# A minibinder for the DUF4174 domain, substitution by substitution

A glutamine rises from the target's β-sheet into a cluster of the binder's aromatic rings. The target is a DUF4174 domain-containing protein from Lentimicrobium, and the 81-residue minibinder lays helices across this sheet while pairing a strand with its edge. All structures and binding effects described here are computed predictions, not measurements.

Target sequence: MKALVFVFLIIFYSGMNGIAQNRIQGWNTEKITSIQVELTSPDSETEIYIFNTKQDIDTIISFLKNIDFRELNGNSIDAEVQKNNWKCKIVFQGQRDQVYLYKKSGCVGKTSFLIDDNVIENFRIMVEELLSKAQ

Starting binder: SDYVEIDVRLSERERARLFRLFQANNSREYMRLLASLRRRAEAASSSSSSSSSSSSSSDSQLYRIRYHRETEALIEAFAAA

Here is the predicted structure of the unmutated complex.
């Protein structure tokens, strides 16, 4: 009977929240051995970053764990807002889900969310800081 | 121990393969692909202008790839093999 109660709680919880707001916080970060980041500028110039040190990986994951992924609430993301803005794709070794960051939205795996306008700019700044530090 | 960067022209197929090998954790083939891209970038930088015309297609674009210097040692090991 405990299995039926557990299944009921899972179904009820999923229906009430409708979000995996901190799905990244549940990731096993010890399995993540490398991160590949693709950043595309508004001018369509693309840079690819490969991070494989523990310090850089932990920094990137910590950033992603602090993003406030909010439910879309039926609203669509305005394509004009995303036009001519930064785009980011993040792929992991040791984690199947990918992360995408745009101006006002992001994806974790197959699920799309709203995010603050400053997230992708702050992510970009953090990436540039990682590259400039001699550690 | 700063990051190294290369500028290399990639087709969409090559870009997709880079990400696919990375996500599949196929380190041997991933590093071999990186080594080939590094050689391509080096060849392009030694040629001042025209070599891209023979390899250019409508779906290729210039990419800047940045990786830690420690990764360069691995790339060299796979390039030698």
């Amino acid at each position: 009977m405990k299995a039926l109660v557990f299944v009921f709680l899972i179904i009820f919880y999923s229906g009430m929240n409708g979000i995996a707001q901190n799905r990244i916080q549940g990731w096993n970060t010890e399995k993540i051995t490398s991160i590949q980041v693709e950043l595309t500028s508004p001018d369509s110039e693309t840079e690819i970053y490969i991070f494989n040190t523990k310090q850089d990986i932990d920094t990137i994951i910590s950033f992603l764990k602090n993003i406030d992924f909010r439910e879309l609430n039926g609203n669509s993301i305005d394509a004009e807002v995303q036009k001519n803005n930064w785009k980011c794709k993040i792929v992991f070794q040791g984690q199947r889900d990918q992360v995408y960051l745009y101006k006002k939205s992001g994806c974790v795996g197959k699920t799309s969310f709203l995010i603050d306008d400053n997230v992708i700019e702050n992510f970009r700044i953090m990436v540039e800081e990682l590259l400039s530090k001699a550690q | 121990s700063d990051y190294v960067e290369i500028d290399v022209r990639l087709s969409e197929r090559e870009r997709a393969r880079l990400f696919r090998l990375f996500q599949a954790n196929n380190s041997r083939e991933y590093m071999r692909l990186l080594a080939s891209l590094r050689r391509r970038a080096e060849a392009a930088s030694s040629s001042s202008s025209s070599s891209s015309s023979s390899s250019s297609s409508s779906d290729s674009q210039l990419y800047r790839i940045r990786y830690h210097r420690e990764t360069e040692a691995l790339i060299e090991a796979f390039a030698a093999a």

Each mutant is compared with the reference, the best design so far. Residues belong to the binder unless marked as the target's.

## The paired strand and the helical face

Q: What does S1D+Y63F+I65K do, changing the N-terminus and strand 2?

A: Computed binding goes down sharply. In the reference, S1 has no steady partner, Y63 rests against target T46 and I48, and I65 also meets target I48. The mutant cannot be placed reliably. A charge beside that isoleucine is plausibly costly, but the substitutions are not tested separately.

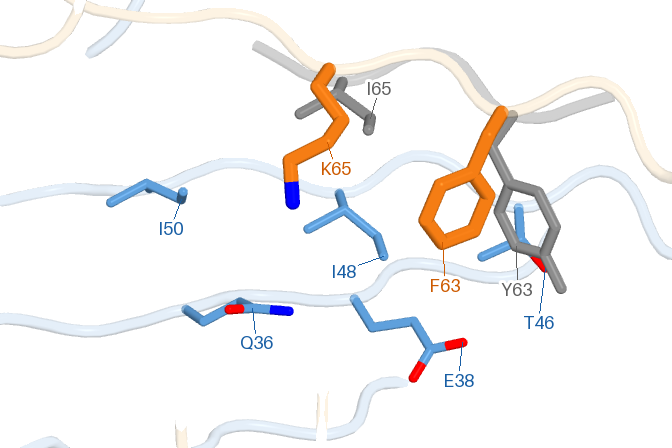
Y63F and I65K near target T46, I48 and I50, with old side chains gray, new ones orange and target residues blue. Only one of the repeated predictions is pictured each time, with dashes for its possible hydrogen bonds; some don't hold up in repeat predictions, and the text doesn't count them.

Q: How does F19L+F22Y+R64Q, spanning helix 1 and strand 2, fare?

A: It is a far poorer predicted binder, with no dependable docking. F19 originally covers target Q36, E38, K89 and V91, while F22 nestles between target S34–Q36 and V91–Q93. R64 pairs its backbone with target T46 and I48 and leans on target E47. Losing a ring, adding a hydroxyl or removing a charge could each contribute.

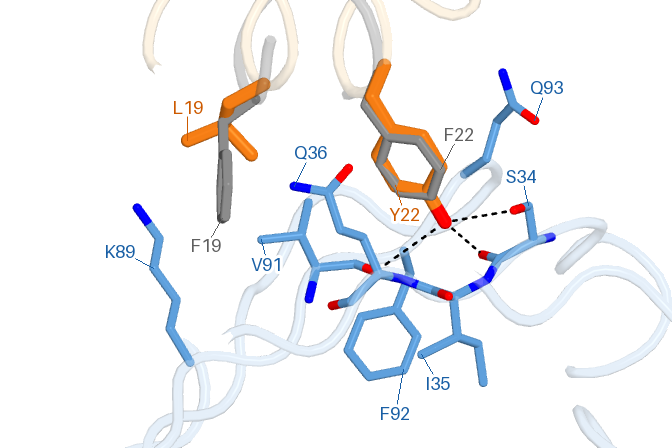
F22Y and F19L with target S34–Q36, K89 and V91–Q93.

Q: What follows from L34W in helix 2?

A: The mutant is predicted to bind more weakly. L34 sits against target I50, a natural pairing of aliphatic side chains. Tryptophan may be too bulky there, though the mutant's placement is too uncertain to tell.

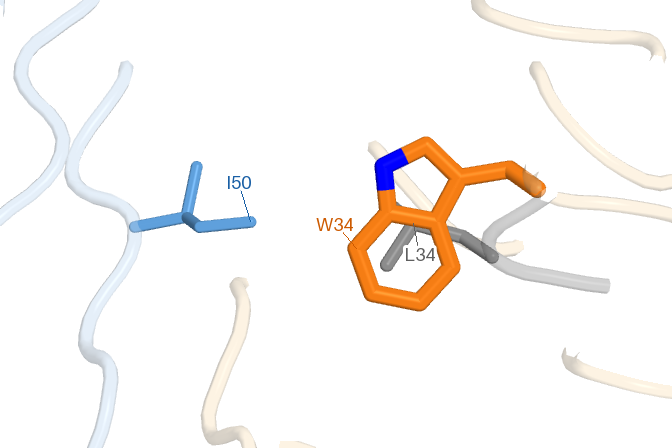
L34W beside target I50.

Q: How does L18R in helix 1 compare?

A: The modelled interaction gets much weaker. L18 only grazes target Q36 and I48, yet arginine leaves no convincing complex. A long, charged side chain may be hard to accommodate where the helix meets the sheet.

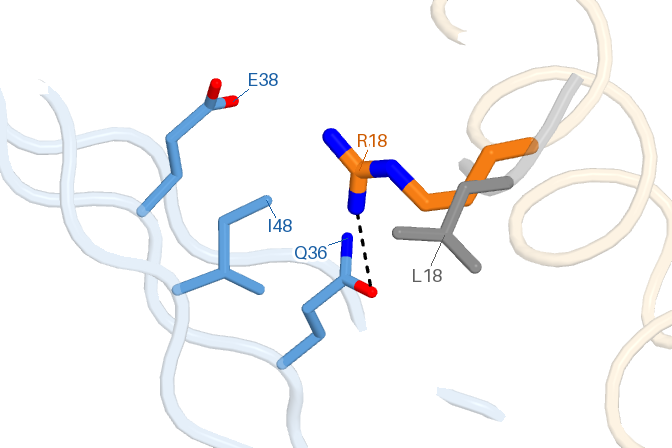
L18R near target Q36, E38 and I48.

Q: And L18P, at the same position?

A: It is predicted to bind far worse. Leucine's light touch on target Q36 and I48 gives way to an unresolved arrangement. Proline lacks the backbone NH used in helical hydrogen bonding, so it probably distorts the helix carrying F19 and F22.

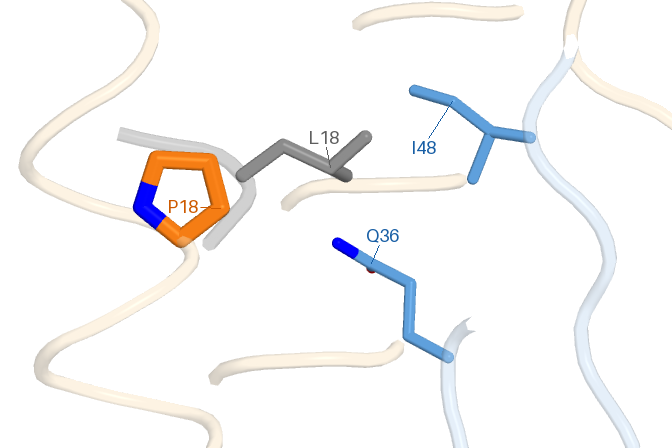
L18P near target Q36 and I48.

Q: What happens with F22M, a turn further along helix 1?

A: Computed binding is about unchanged, and the reference keeps F22. Methionine still contacts target S34, Q36 and V91–Q93, but loses target I35 and the backbone hydrogen bond to target Q93. Meanwhile N25 hydrogen-bonds to target Q93, and L18 settles against target Q36. A flexible hydrophobic chain apparently stands in for the ring.

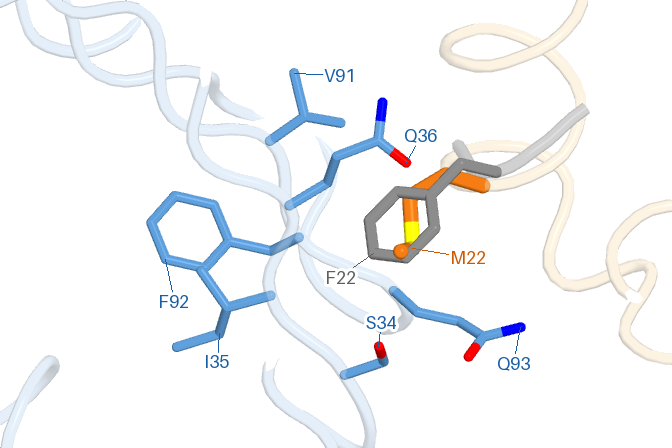
F22M among target S34–Q36 and V91–Q93.

Q: What does L18R+Y63T+R64H do across helix 1 and strand 2?

A: It is predicted to bind much more weakly, and its contacts cannot be assigned. Threonine offers less surface than Y63 to target T46 and I48, and histidine largely removes the charge beside target E47. L18R alone already causes a large predicted loss, so the strand substitutions cannot be judged.

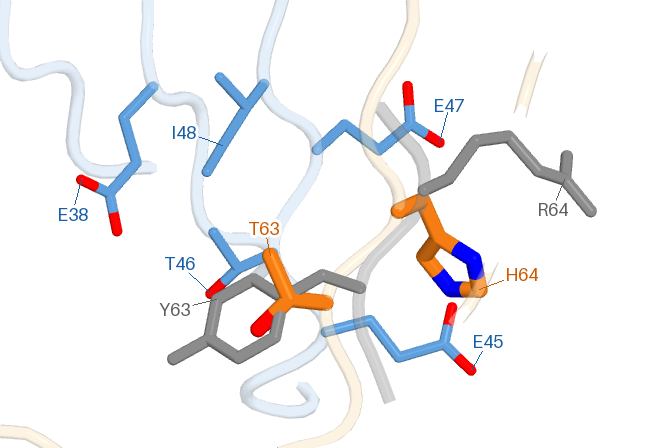
R64H and Y63T with target E38 and E45–I48.

Q: How does F22W in helix 1 fare?

A: Computed binding goes down steeply, leaving no trustworthy complex. The space between target S34–Q36 and V91–Q93 accepts phenylalanine or methionine, which suggests that the larger, rigid indole does not fit.

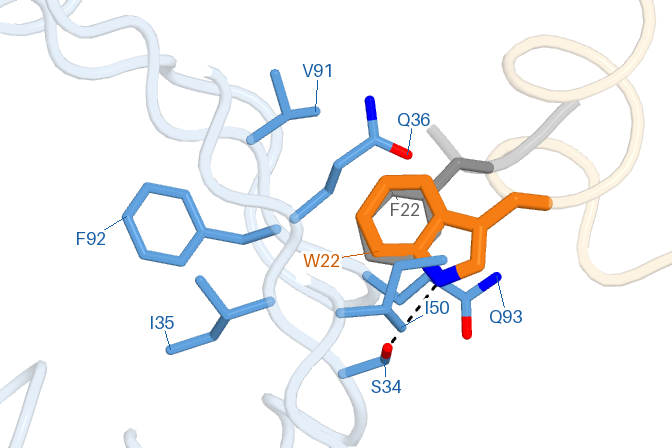
F22W with target S34–Q36, I50 and V91–Q93.

Q: What about D2E+R15Q+F22S, in the N-terminal loop and helix 1?

A: This is a much poorer predicted binder, without a settled binding mode. In the reference, D2 brushes target K133 and A134, and R15 forms a salt bridge with target E38 despite the like charge of target K89 nearby. Glutamine cannot form that bridge, and serine cannot supply F22's hydrophobic bulk. Either loss could matter.

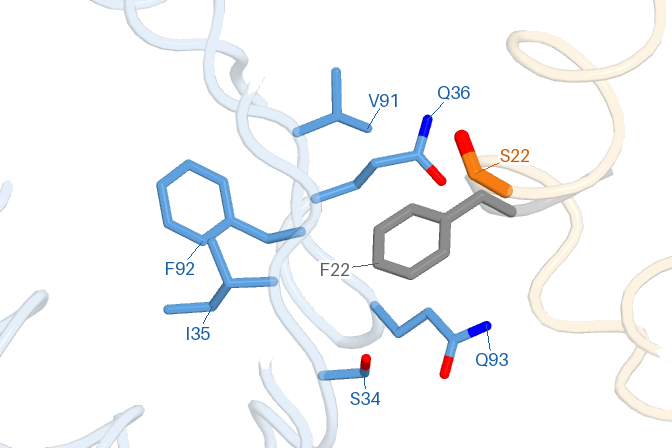
F22S, laid onto the reference's pose, near target S34–Q36 and V91–Q93.

## Along strand 2 and the end of helix 1

Q: What does Q61R, early in strand 2, do?

A: The mutant is predicted to bind far more tightly and becomes the reference. Q61 has no steady contact, and R61 only skims target S44. Elsewhere, R15 gains packing against target E38, and L18 against target I48. A positive charge may suit the glutamate-bearing edge of the target, but the direct contact does not explain so large a gain.

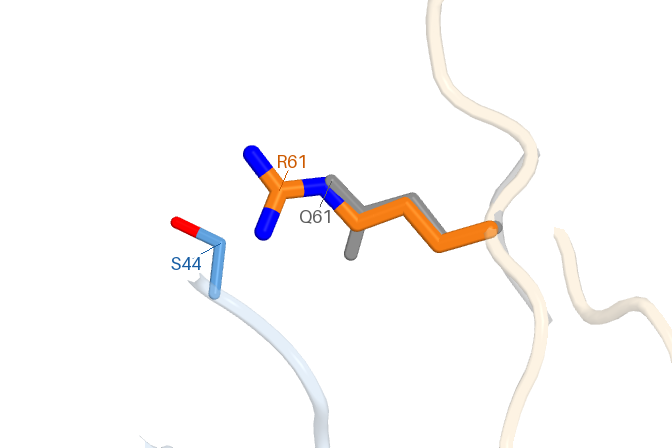
Q61R beside target S44.

Q: How does R66K, further along that strand, compare?

A: The modelled interaction gets weaker. Lysine retains the backbone pairing with target I48 and I50, packing against target Y49 and L131, and the salt bridge to target E47, but loses the bridge to target E128. H68 gains contacts with target D56 and L131, while Y3's hydrogen bond to target D56 and the new R15 and L18 packing disappear. The cost may be spread across these shifts.

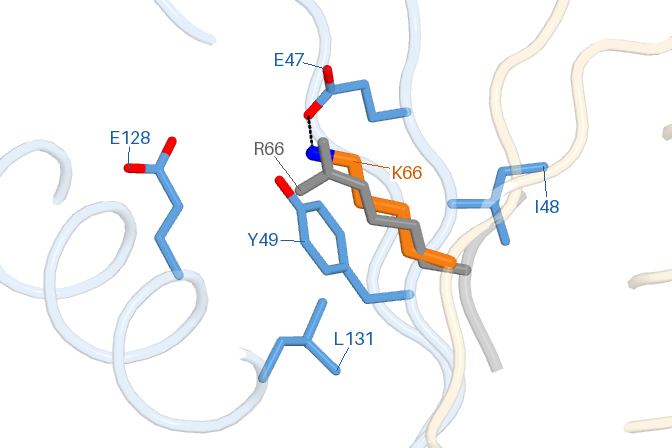
R66K with target E47, Y49, E128 and L131.

Q: What follows from Q23E in helix 1?

A: Computed binding goes up, and E23 joins R61 in the reference. Like glutamine, glutamate touches target V91 and hydrogen-bonds to target Q98. It gives up packing against target Q98 and a hydrogen bond to the backbone of target R96. A charged acceptor may suit this spot, although the contacts alone do not account for the gain.

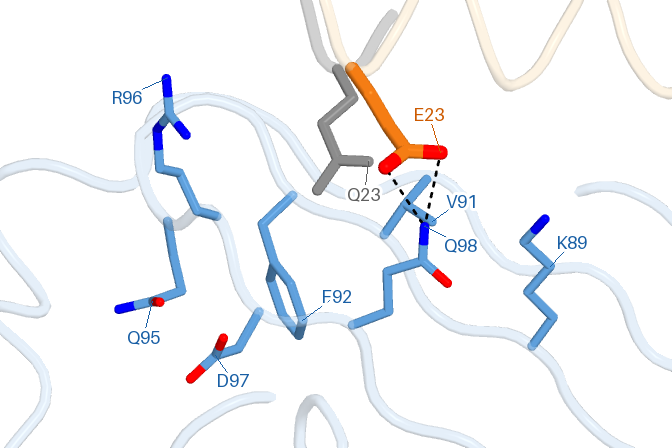
Q23E near target K89, V91, R96 and Q98.

Q: How does L37F+S56D+R66Y, in helix 2, a loop and strand 2, fare?

A: It is a better predicted binder, and all three substitutions carry forward. Binder positions 37 and 56 make no steady target contact before or after. Y66 preserves the backbone pairing and lies against target Y49 and L131, suitable neighbours for a ring. The salt bridges from position 66 vanish, but R64 now bridges to target E47, and L18 meets target Q36. Charge at 66 is thus dispensable in this combination, though no single substitution can take the credit.

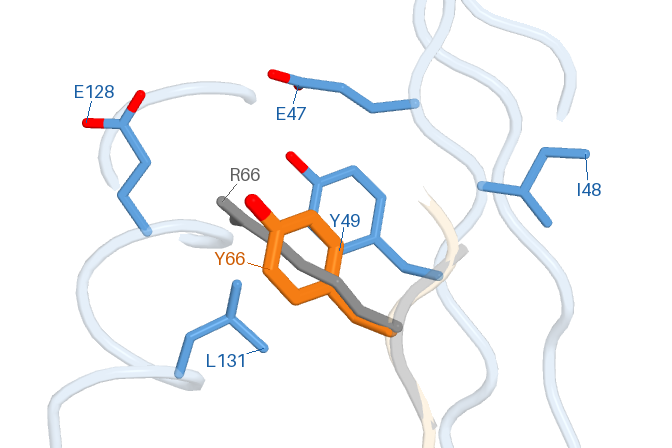
R66Y with target E47, Y49, E128 and L131.

## The rim and the N-terminal segment

Q: What does H68N, late in strand 2, do?

A: Predicted binding holds about level, so H68 stays. Packing against target T53 is exchanged for a hydrogen bond to target N52, while R64 gains a salt bridge to target E45 and Y66 contacts target E47. This polar loop seems to accept either partner.

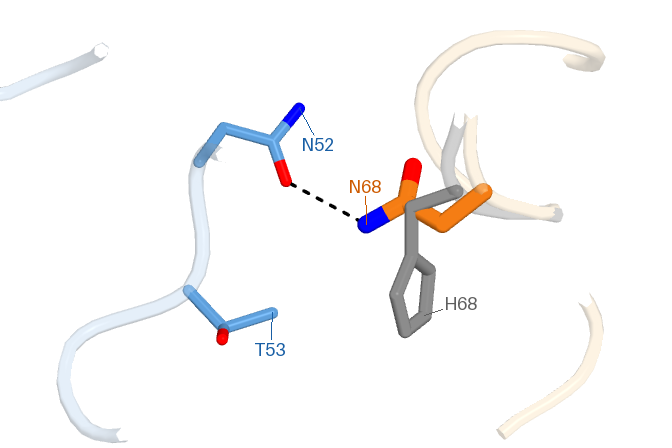
H68N beside target N52 and T53.

Q: What happens with N25G, in the loop after helix 1?

A: The modelled interaction is essentially unchanged, and the reference stands. Both residues make only glancing contact with target Q93, suggesting that the side chain contributes little here.

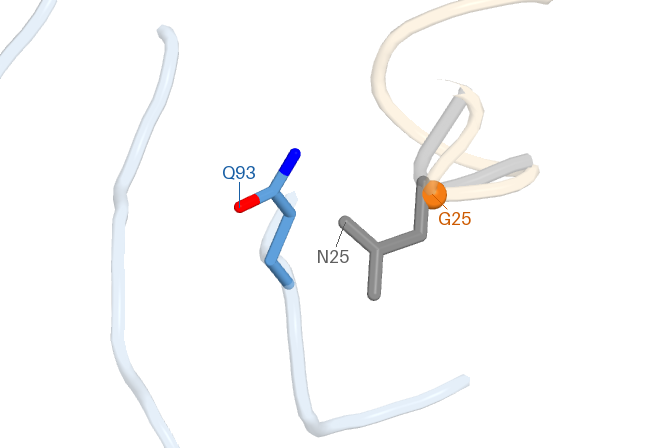
N25G near target Q93.

Q: How does D2N in the N-terminal loop compare?

A: It is predicted to bind about equally well and is not kept. D2 now lightly brushes target Q135, whereas asparagine rests against it. Closer contact with the target's last residue, which may be mobile, apparently adds little.

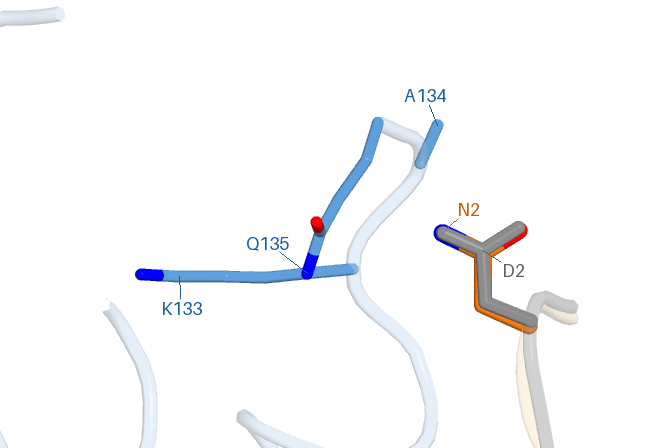
D2N with target K133, A134 and Q135.

Q: What follows from Y3K in strand 1?

A: The mutant is predicted to bind worse, so Y3 stays. Tyrosine lays its ring against target F51 and L131 and hydrogen-bonds to target D56. Lysine keeps only target L131. Elsewhere, L18 leaves target I48, H68 moves from target T53 to target D56, and R64 and Y66 gain contacts with target E45 and E47, respectively. These gains seemingly cannot replace a side chain that serves both hydrophobic and polar neighbours.

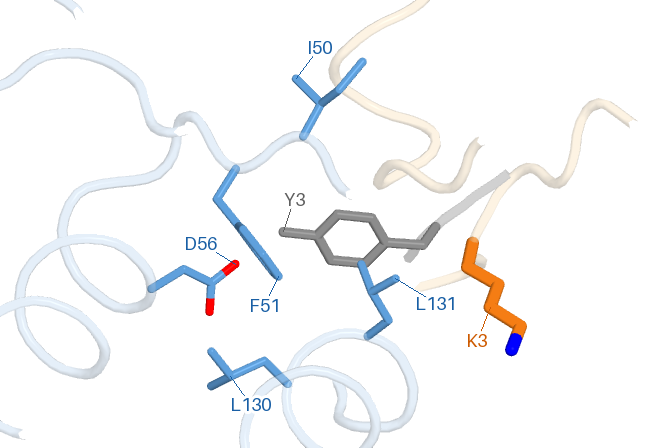
Y3K near target F51, D56 and L131.

## The whole interface

The best design is Q23E+L37F+S56D+Q61R+R66Y, predicted to bind far more tightly than the start.

Final binder: SDYVEIDVRLSERERARLFRLFEANNSREYMRLLASFRRRAEAASSSSSSSSSSSDSSDSRLYRIYYHRETEALIEAFAAA

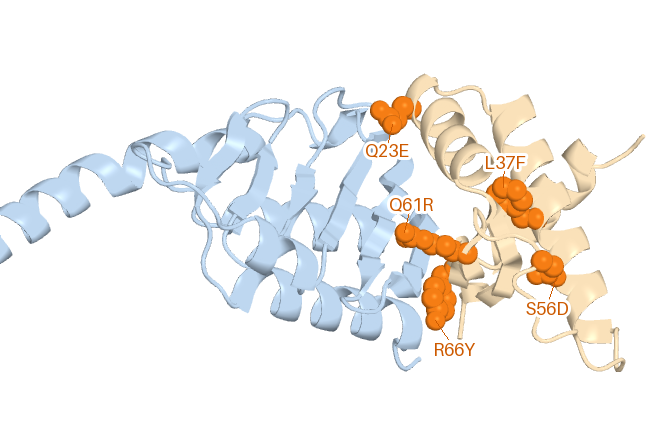
The final complex, with the target pale blue, the binder pale orange and side chains that differ from the start as orange spheres.

The predictions favor a binder whose positions 64 and 66 pair by backbone with target T46, I48 and I50, while Y63, I65, Y67 and L34 cover that edge with hydrophobic surface. On the sheet's face, they favor F19 and a medium-sized hydrophobic residue, phenylalanine or methionine, at 22. Polar links run from R15 to target E38 and from Y30 to target Q36, and Y3 supplies both a ring and a hydrogen bond.

Arginine at 61 and glutamate at 23 each improve computed binding, while tyrosine at 66 is supported only alongside L37F and S56D. Positions 2, 25 and 68 tolerate the single substitutions tried. The predictions argue against tryptophan at 22 or 34, arginine or proline at 18, and lysine at 3 or 66.